# Mutations in a minibinder against rice Clot

The target was the thioredoxin-like protein Clot from Oryza sativa subsp. japonica.

Target sequence: MTVEKVDATVADFDAHFDKLFAAGDDAEGKVKLLLFLADRDASSNQTWCPDCNVAEPVIYDRVEAAAKGKEKDVVLLRAYVGDKPTWRDPAHPWRADPRFRLTGVPTLIRWENGAAAARLGDDEAHLADKVDAVVNAAN

Starting binder sequence: QNFWEILERLLEIYRRLRRRMRRGATPEERRLFYRLKEILRRLFEEHREYEGDPRYRQYLDMLNYDGQ

All structures and binding outcomes described here were computed rather than measured.

## Binder helices 1 and 3

The first mutant, R19L+M62Y, altered helices 1 and 3 of the starting template, which had no reliable placement on the target. The pair was predicted to destabilize the complex. The mutant could not be placed either, so no contacts explained the result.

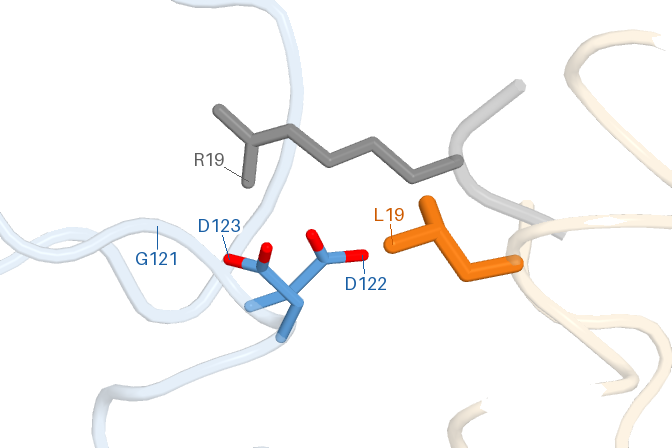
R19L near target G121, D122 and D123, with the old side chain gray, the new one orange and target residues blue. These views use one predicted model apiece and draw its polar contacts as dashes; only those that persist from model to model count as bonds in the text.

R15Y+Q58L changed other positions in the same helices of that template. Predicted binding was stronger, and this mutant became the template. Binder Y15 rested against target H126, and L58 against target N53. Less polar side chains may have helped seat the helices, although neither mutation was tested alone.

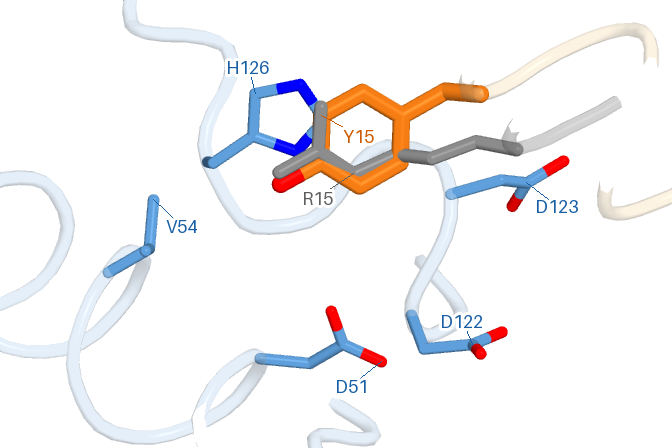
R15Y among target D51, V54, D122, D123 and H126.

L58I+D61A replaced the helix 3 leucine lying against target N53 and an aspartate that grazed target P50. The mutant was expected to bind worse. Its placement became uncertain, leaving it unclear whether the altered branching or the lost charge was responsible.

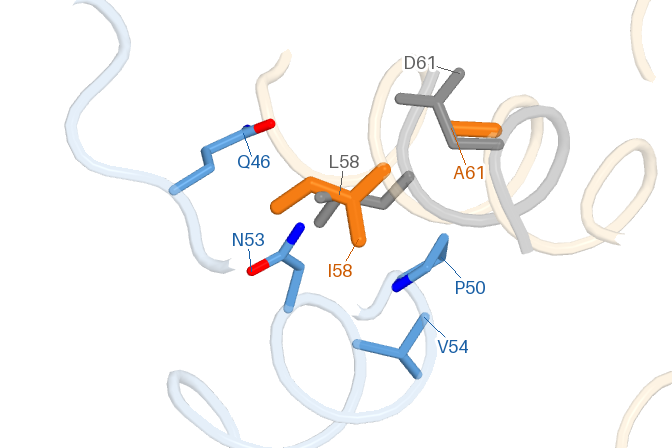
L58I+D61A beside target Q46, P50, N53 and V54.

Y15Q+L58N put amides at the positions touching target H126 and N53. Modelled stability was about unchanged, and the template was retained. Q15 hydrogen-bonded to the backbone of target D122, while N58 bonded to target Q46 and touched target V54. These polar contacts may have offset the loss of the salt bridge between binder R22 and target D122.

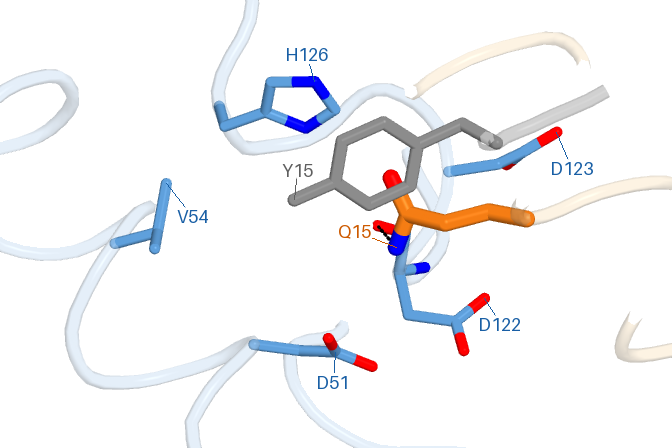
Y15Q with target D122, D123 and H126.

## The binder's C-terminal loop and the adjoining helical face

Y15R+Y65W replaced the tyrosine on target H126 and the loop tyrosine on target C49 and P50. Computed binding was weaker, and no dependable arrangement emerged. Altered aromatic packing at both sites was a possible cause, but their contributions could not be separated.

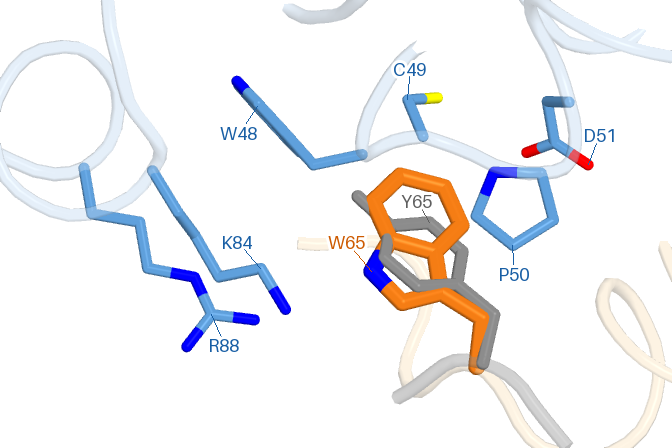
Y65W near target W48, C49, P50 and K84.

Y65H+D66P changed the same loop tyrosine and removed a salt bridge to target R88. The mutant was predicted to bind about equally well and was not adopted. H65 only brushed target P50, and P66 made no lasting contact. Gains elsewhere, including binder Y59 on target H126 and binder Q68 on target W48, may have compensated.

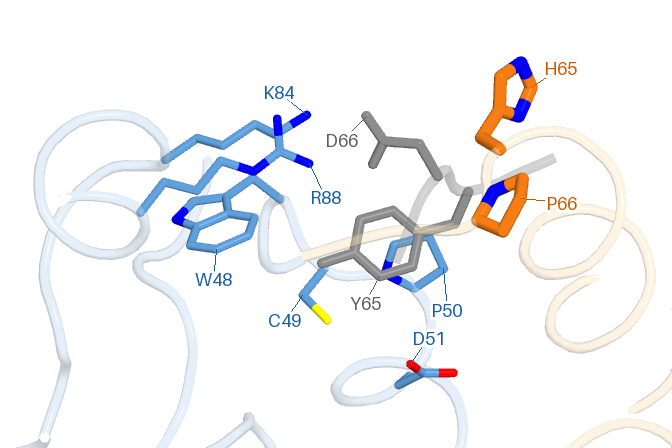
Y65H+D66P near target C49, P50 and R88.

R22Y+D61W placed aromatic rings where helix 1 had formed a salt bridge with target D122 and helix 3 had skimmed target P50. The pair greatly destabilized the modelled complex, leaving no well-defined binding position. Lost charge pairing, crowding by tryptophan, or both could have been responsible.

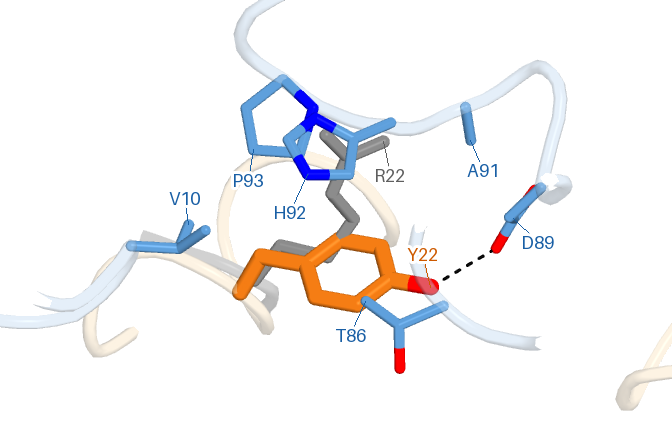
R22Y with target T86, D89, H92 and P93, the old binder overlaid on the new pose.

N64D+D66G changed a helix 3 residue with no persistent target contact and the loop aspartate paired with target R88. Predicted binding was much weaker, and the binder could not be reliably positioned. Because the mutant with P66 had tolerated losing the same salt bridge, glycine's flexibility or the new charge at position 64 seemed a likelier cause.

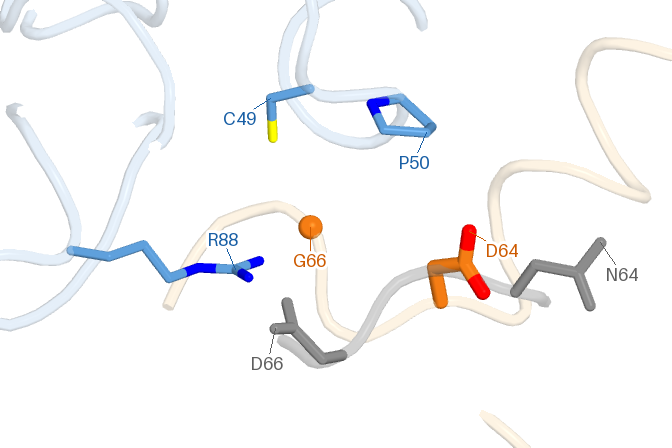
N64D+D66G with target C49, P50 and R88, the old binder overlaid on the new pose.

R18Y+M62K replaced a helix 1 arginine bridging target D51 and D122 and a methionine lightly touching target P50, D51 and V54. The mutant was expected to bind far worse, and its contacts were unresolved. Tyrosine could not supply the arginine's charge, and lysine may have been poorly suited to the nonpolar proline and valine.

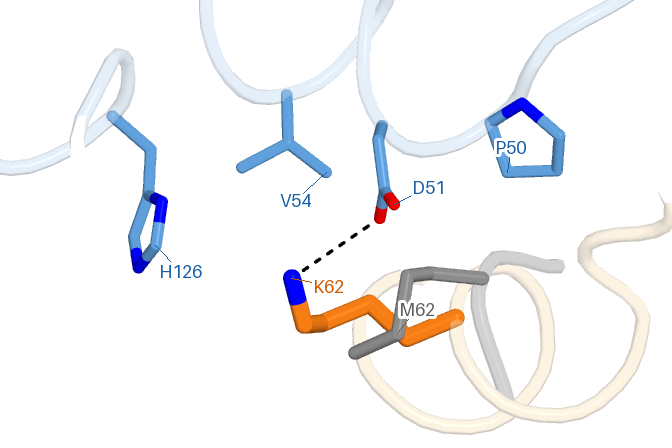
M62K among target P50, D51, V54 and H126.

R19S+D66P removed the salt bridges to target D123 and R88. Computed stability stayed about the same, so the template was kept. S19 hydrogen-bonded to target D123, and P66 grazed target D51. The serine's bond, with a new salt bridge from binder R16 to target D129, may have covered the losses.

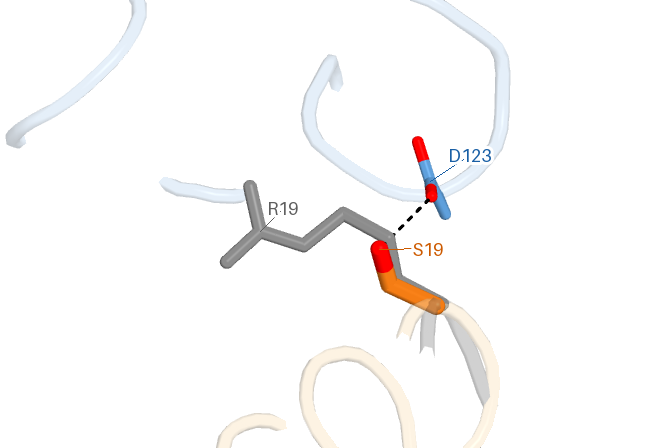
R19S beside target D123, the old binder overlaid on the new pose.

L58H+Q68W replaced the leucine on target N53 and the terminal glutamine, which hydrogen-bonded to the backbone of target V105. Predicted binding was weaker, with no trustworthy placement. Either ring may have fitted poorly where a more adaptable side chain had been.

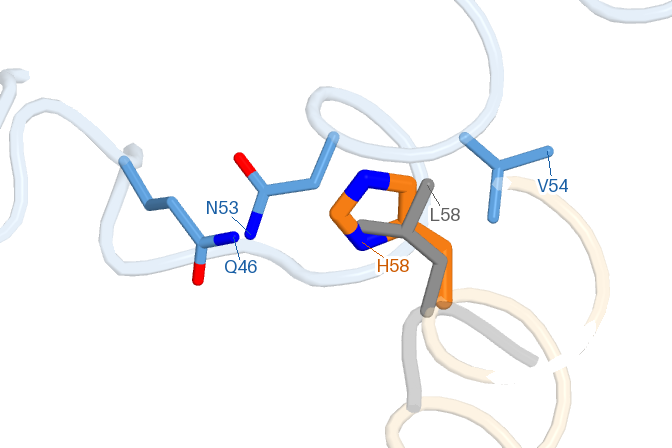
L58H beside target Q46, N53 and V54.

Y65W+G67Y enlarged the tyrosine on target C49 and P50 and the loop glycine whose backbone bonded to target R88. The mutant was modelled to bind about as well and was not carried forward. W65 lay against target P50 and K84, and Y67 hydrogen-bonded to target D51, while binder R18 lost target D122. The loop apparently accommodated larger rings by exchanging contacts.

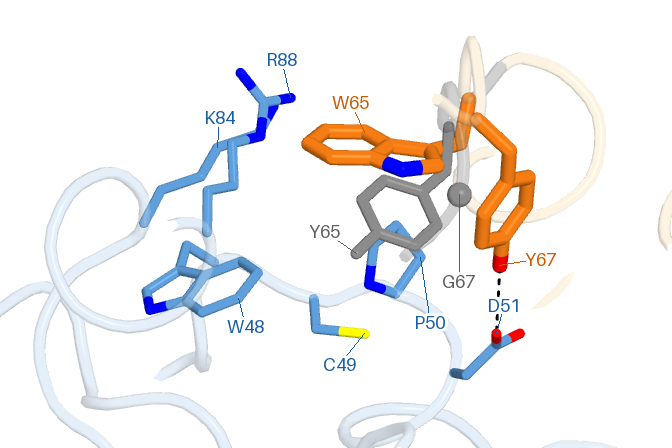
Y65W+G67Y near target P50, D51, K84 and R88.

Y15R+Y34D replaced the tyrosine on target H126 and a helix 2 tyrosine without a stable target contact. The predicted complex was about as stable as before, and the template stood. R15 both touched and hydrogen-bonded to target H126, plausibly standing in for the ring. Y15R and Y65W had thus each been tolerated with other partners, and the contacts did not explain their poorer result together.

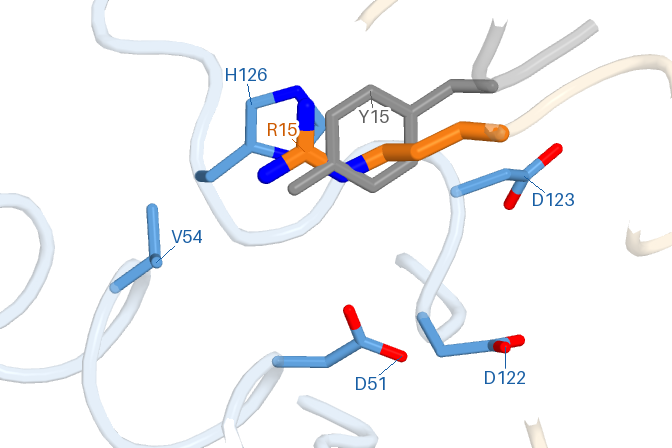
Y15R among target D51, D122, D123 and H126.

## The surface around target P50 and V54

L58I+M62V introduced β-branched side chains into helix 3, where leucine touched target N53 and methionine only skimmed target P50, D51 and V54. Predicted binding was far stronger, and this mutant became the template. I58 contacted target Q46, N53 and V54, V62 settled against target P50, and binder Y15 gained a hydrogen bond to target D51. Compact nonpolar side chains probably allowed a closer fit. Since L58I had fared worse alongside D61A, the gain appeared to depend on valine or on the combination.

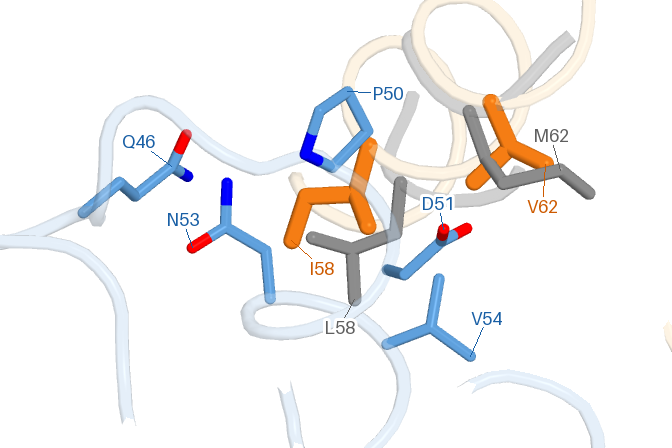
L58I+M62V with target Q46, P50, D51, N53 and V54.

D61A+N64D removed the aspartate now resting on target P50 and added one at a position with no lasting contact. The mutant was expected to bind better and became the template. A61 still touched target P50, D64 remained unengaged, and binder Y15 gained contact with target D123. A methyl group may have suited the proline ring better than a carboxylate. Both mutations had appeared in poorer mutants, however, so any benefit seemed to depend on the surrounding residues.

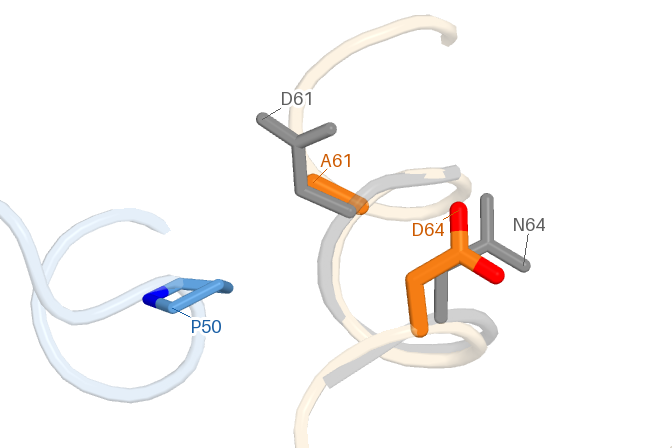
D61A+N64D near target P50.

P54E+L60A changed two helix 3 residues, neither in sustained contact with the target. Modelled stability was essentially unchanged, and the template was retained. Binder E54 formed a hydrogen bond to target Q46, which may have added little because water competes for such polar groups.

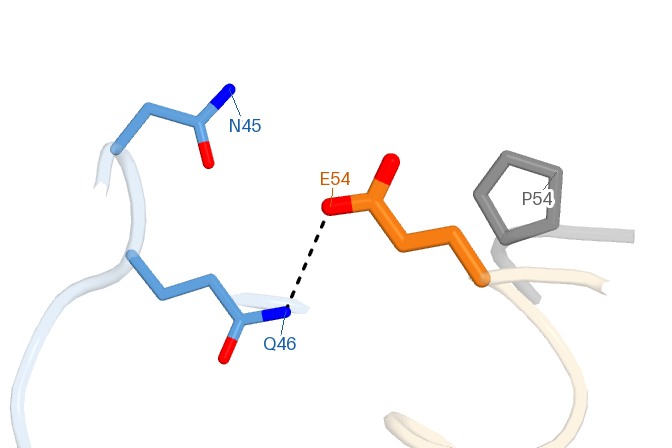
P54E beside target N45 and Q46.

A61R+V62F enlarged both small helix 3 residues lying against target P50. Computed binding was much weaker, and the binder lost its defined position. The likeliest explanation was that the close fit around the proline left little room for arginine, phenylalanine or both.

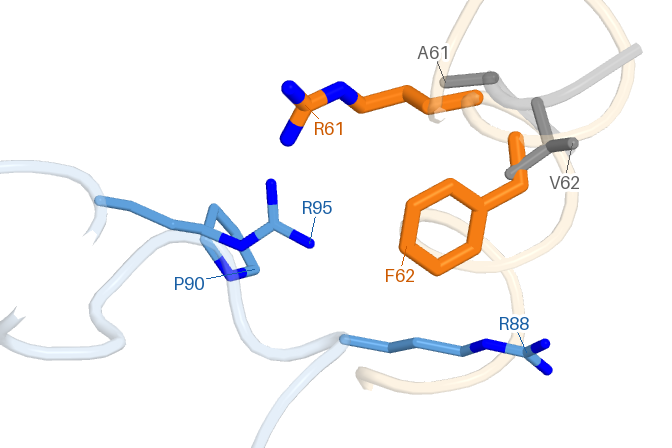
A61R+V62F with target R88, P90 and R95, the old binder overlaid on the new pose.

Y15I+Y59F replaced the tyrosine that hydrogen-bonded to target D51 and touched target D123 and H126, together with the helix 3 tyrosine on target V54. The mutant was predicted to bind worse. I15 kept only target H126, F59 stayed on target V54, and binder R18 lost its salt bridge to target D122. Isoleucine's lack of a hydrogen-bonding side chain was a plausible cause, consistent with the earlier tolerance of glutamine and arginine, although Y59F could have contributed.

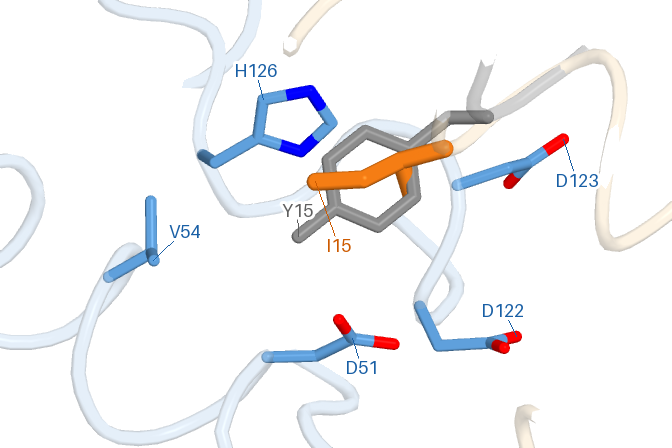
Y15I among target D51, V54, D122, D123 and H126.

## The whole interface

The best design carried R15Y+Q58I+D61A+M62V+N64D. It was predicted to bind far better than the starting binder, with moderate confidence in the modelled interface.

Final binder sequence: QNFWEILERLLEIYYRLRRRMRRGATPEERRLFYRLKEILRRLFEEHREYEGDPRYRIYLAVLDYDGQ

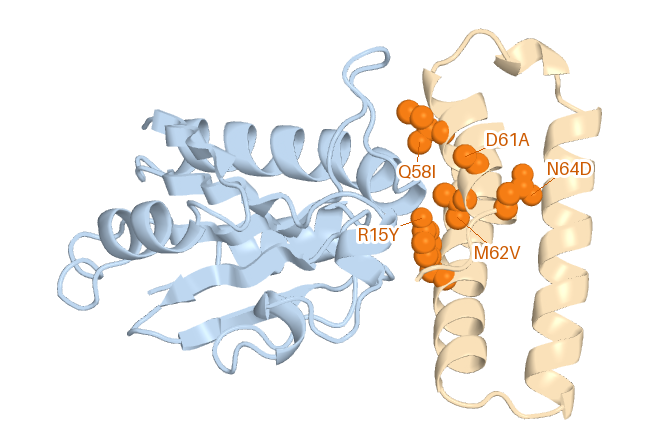
The final complex, with the target pale blue, the binder pale orange and side chains that differ from the start shown as orange spheres.

On helix 1, the predictions favored positive and hydrogen-bonding side chains facing the target's aspartates. Binder R18 paired with target D51 and D122, R19 with target D123, and R22 with target D122, while E12 rested on target L127. Position 15 suited a residue able both to pack and to donate a hydrogen bond, as tyrosine did with target H126 and D51. Serine was tolerated at position 19.

On helix 3, they favored compact nonpolar residues: I58 against target N53 and V54, and A61 and V62 against target P50, with the ring of Y59 also on target V54. In the loop, binder Y65 covered target W48 through D51, and D66 and Q68 engaged target R88. Other rings at position 65 and proline at 66 could be tolerated.

The predictions disfavored mutants with large side chains at binder positions 61 and 62, tyrosine in place of R18 or R22, aliphatic residues at 15 or 19, or glycine at 66. Because every mutant carried two mutations, these preferences remained inferences from combinations.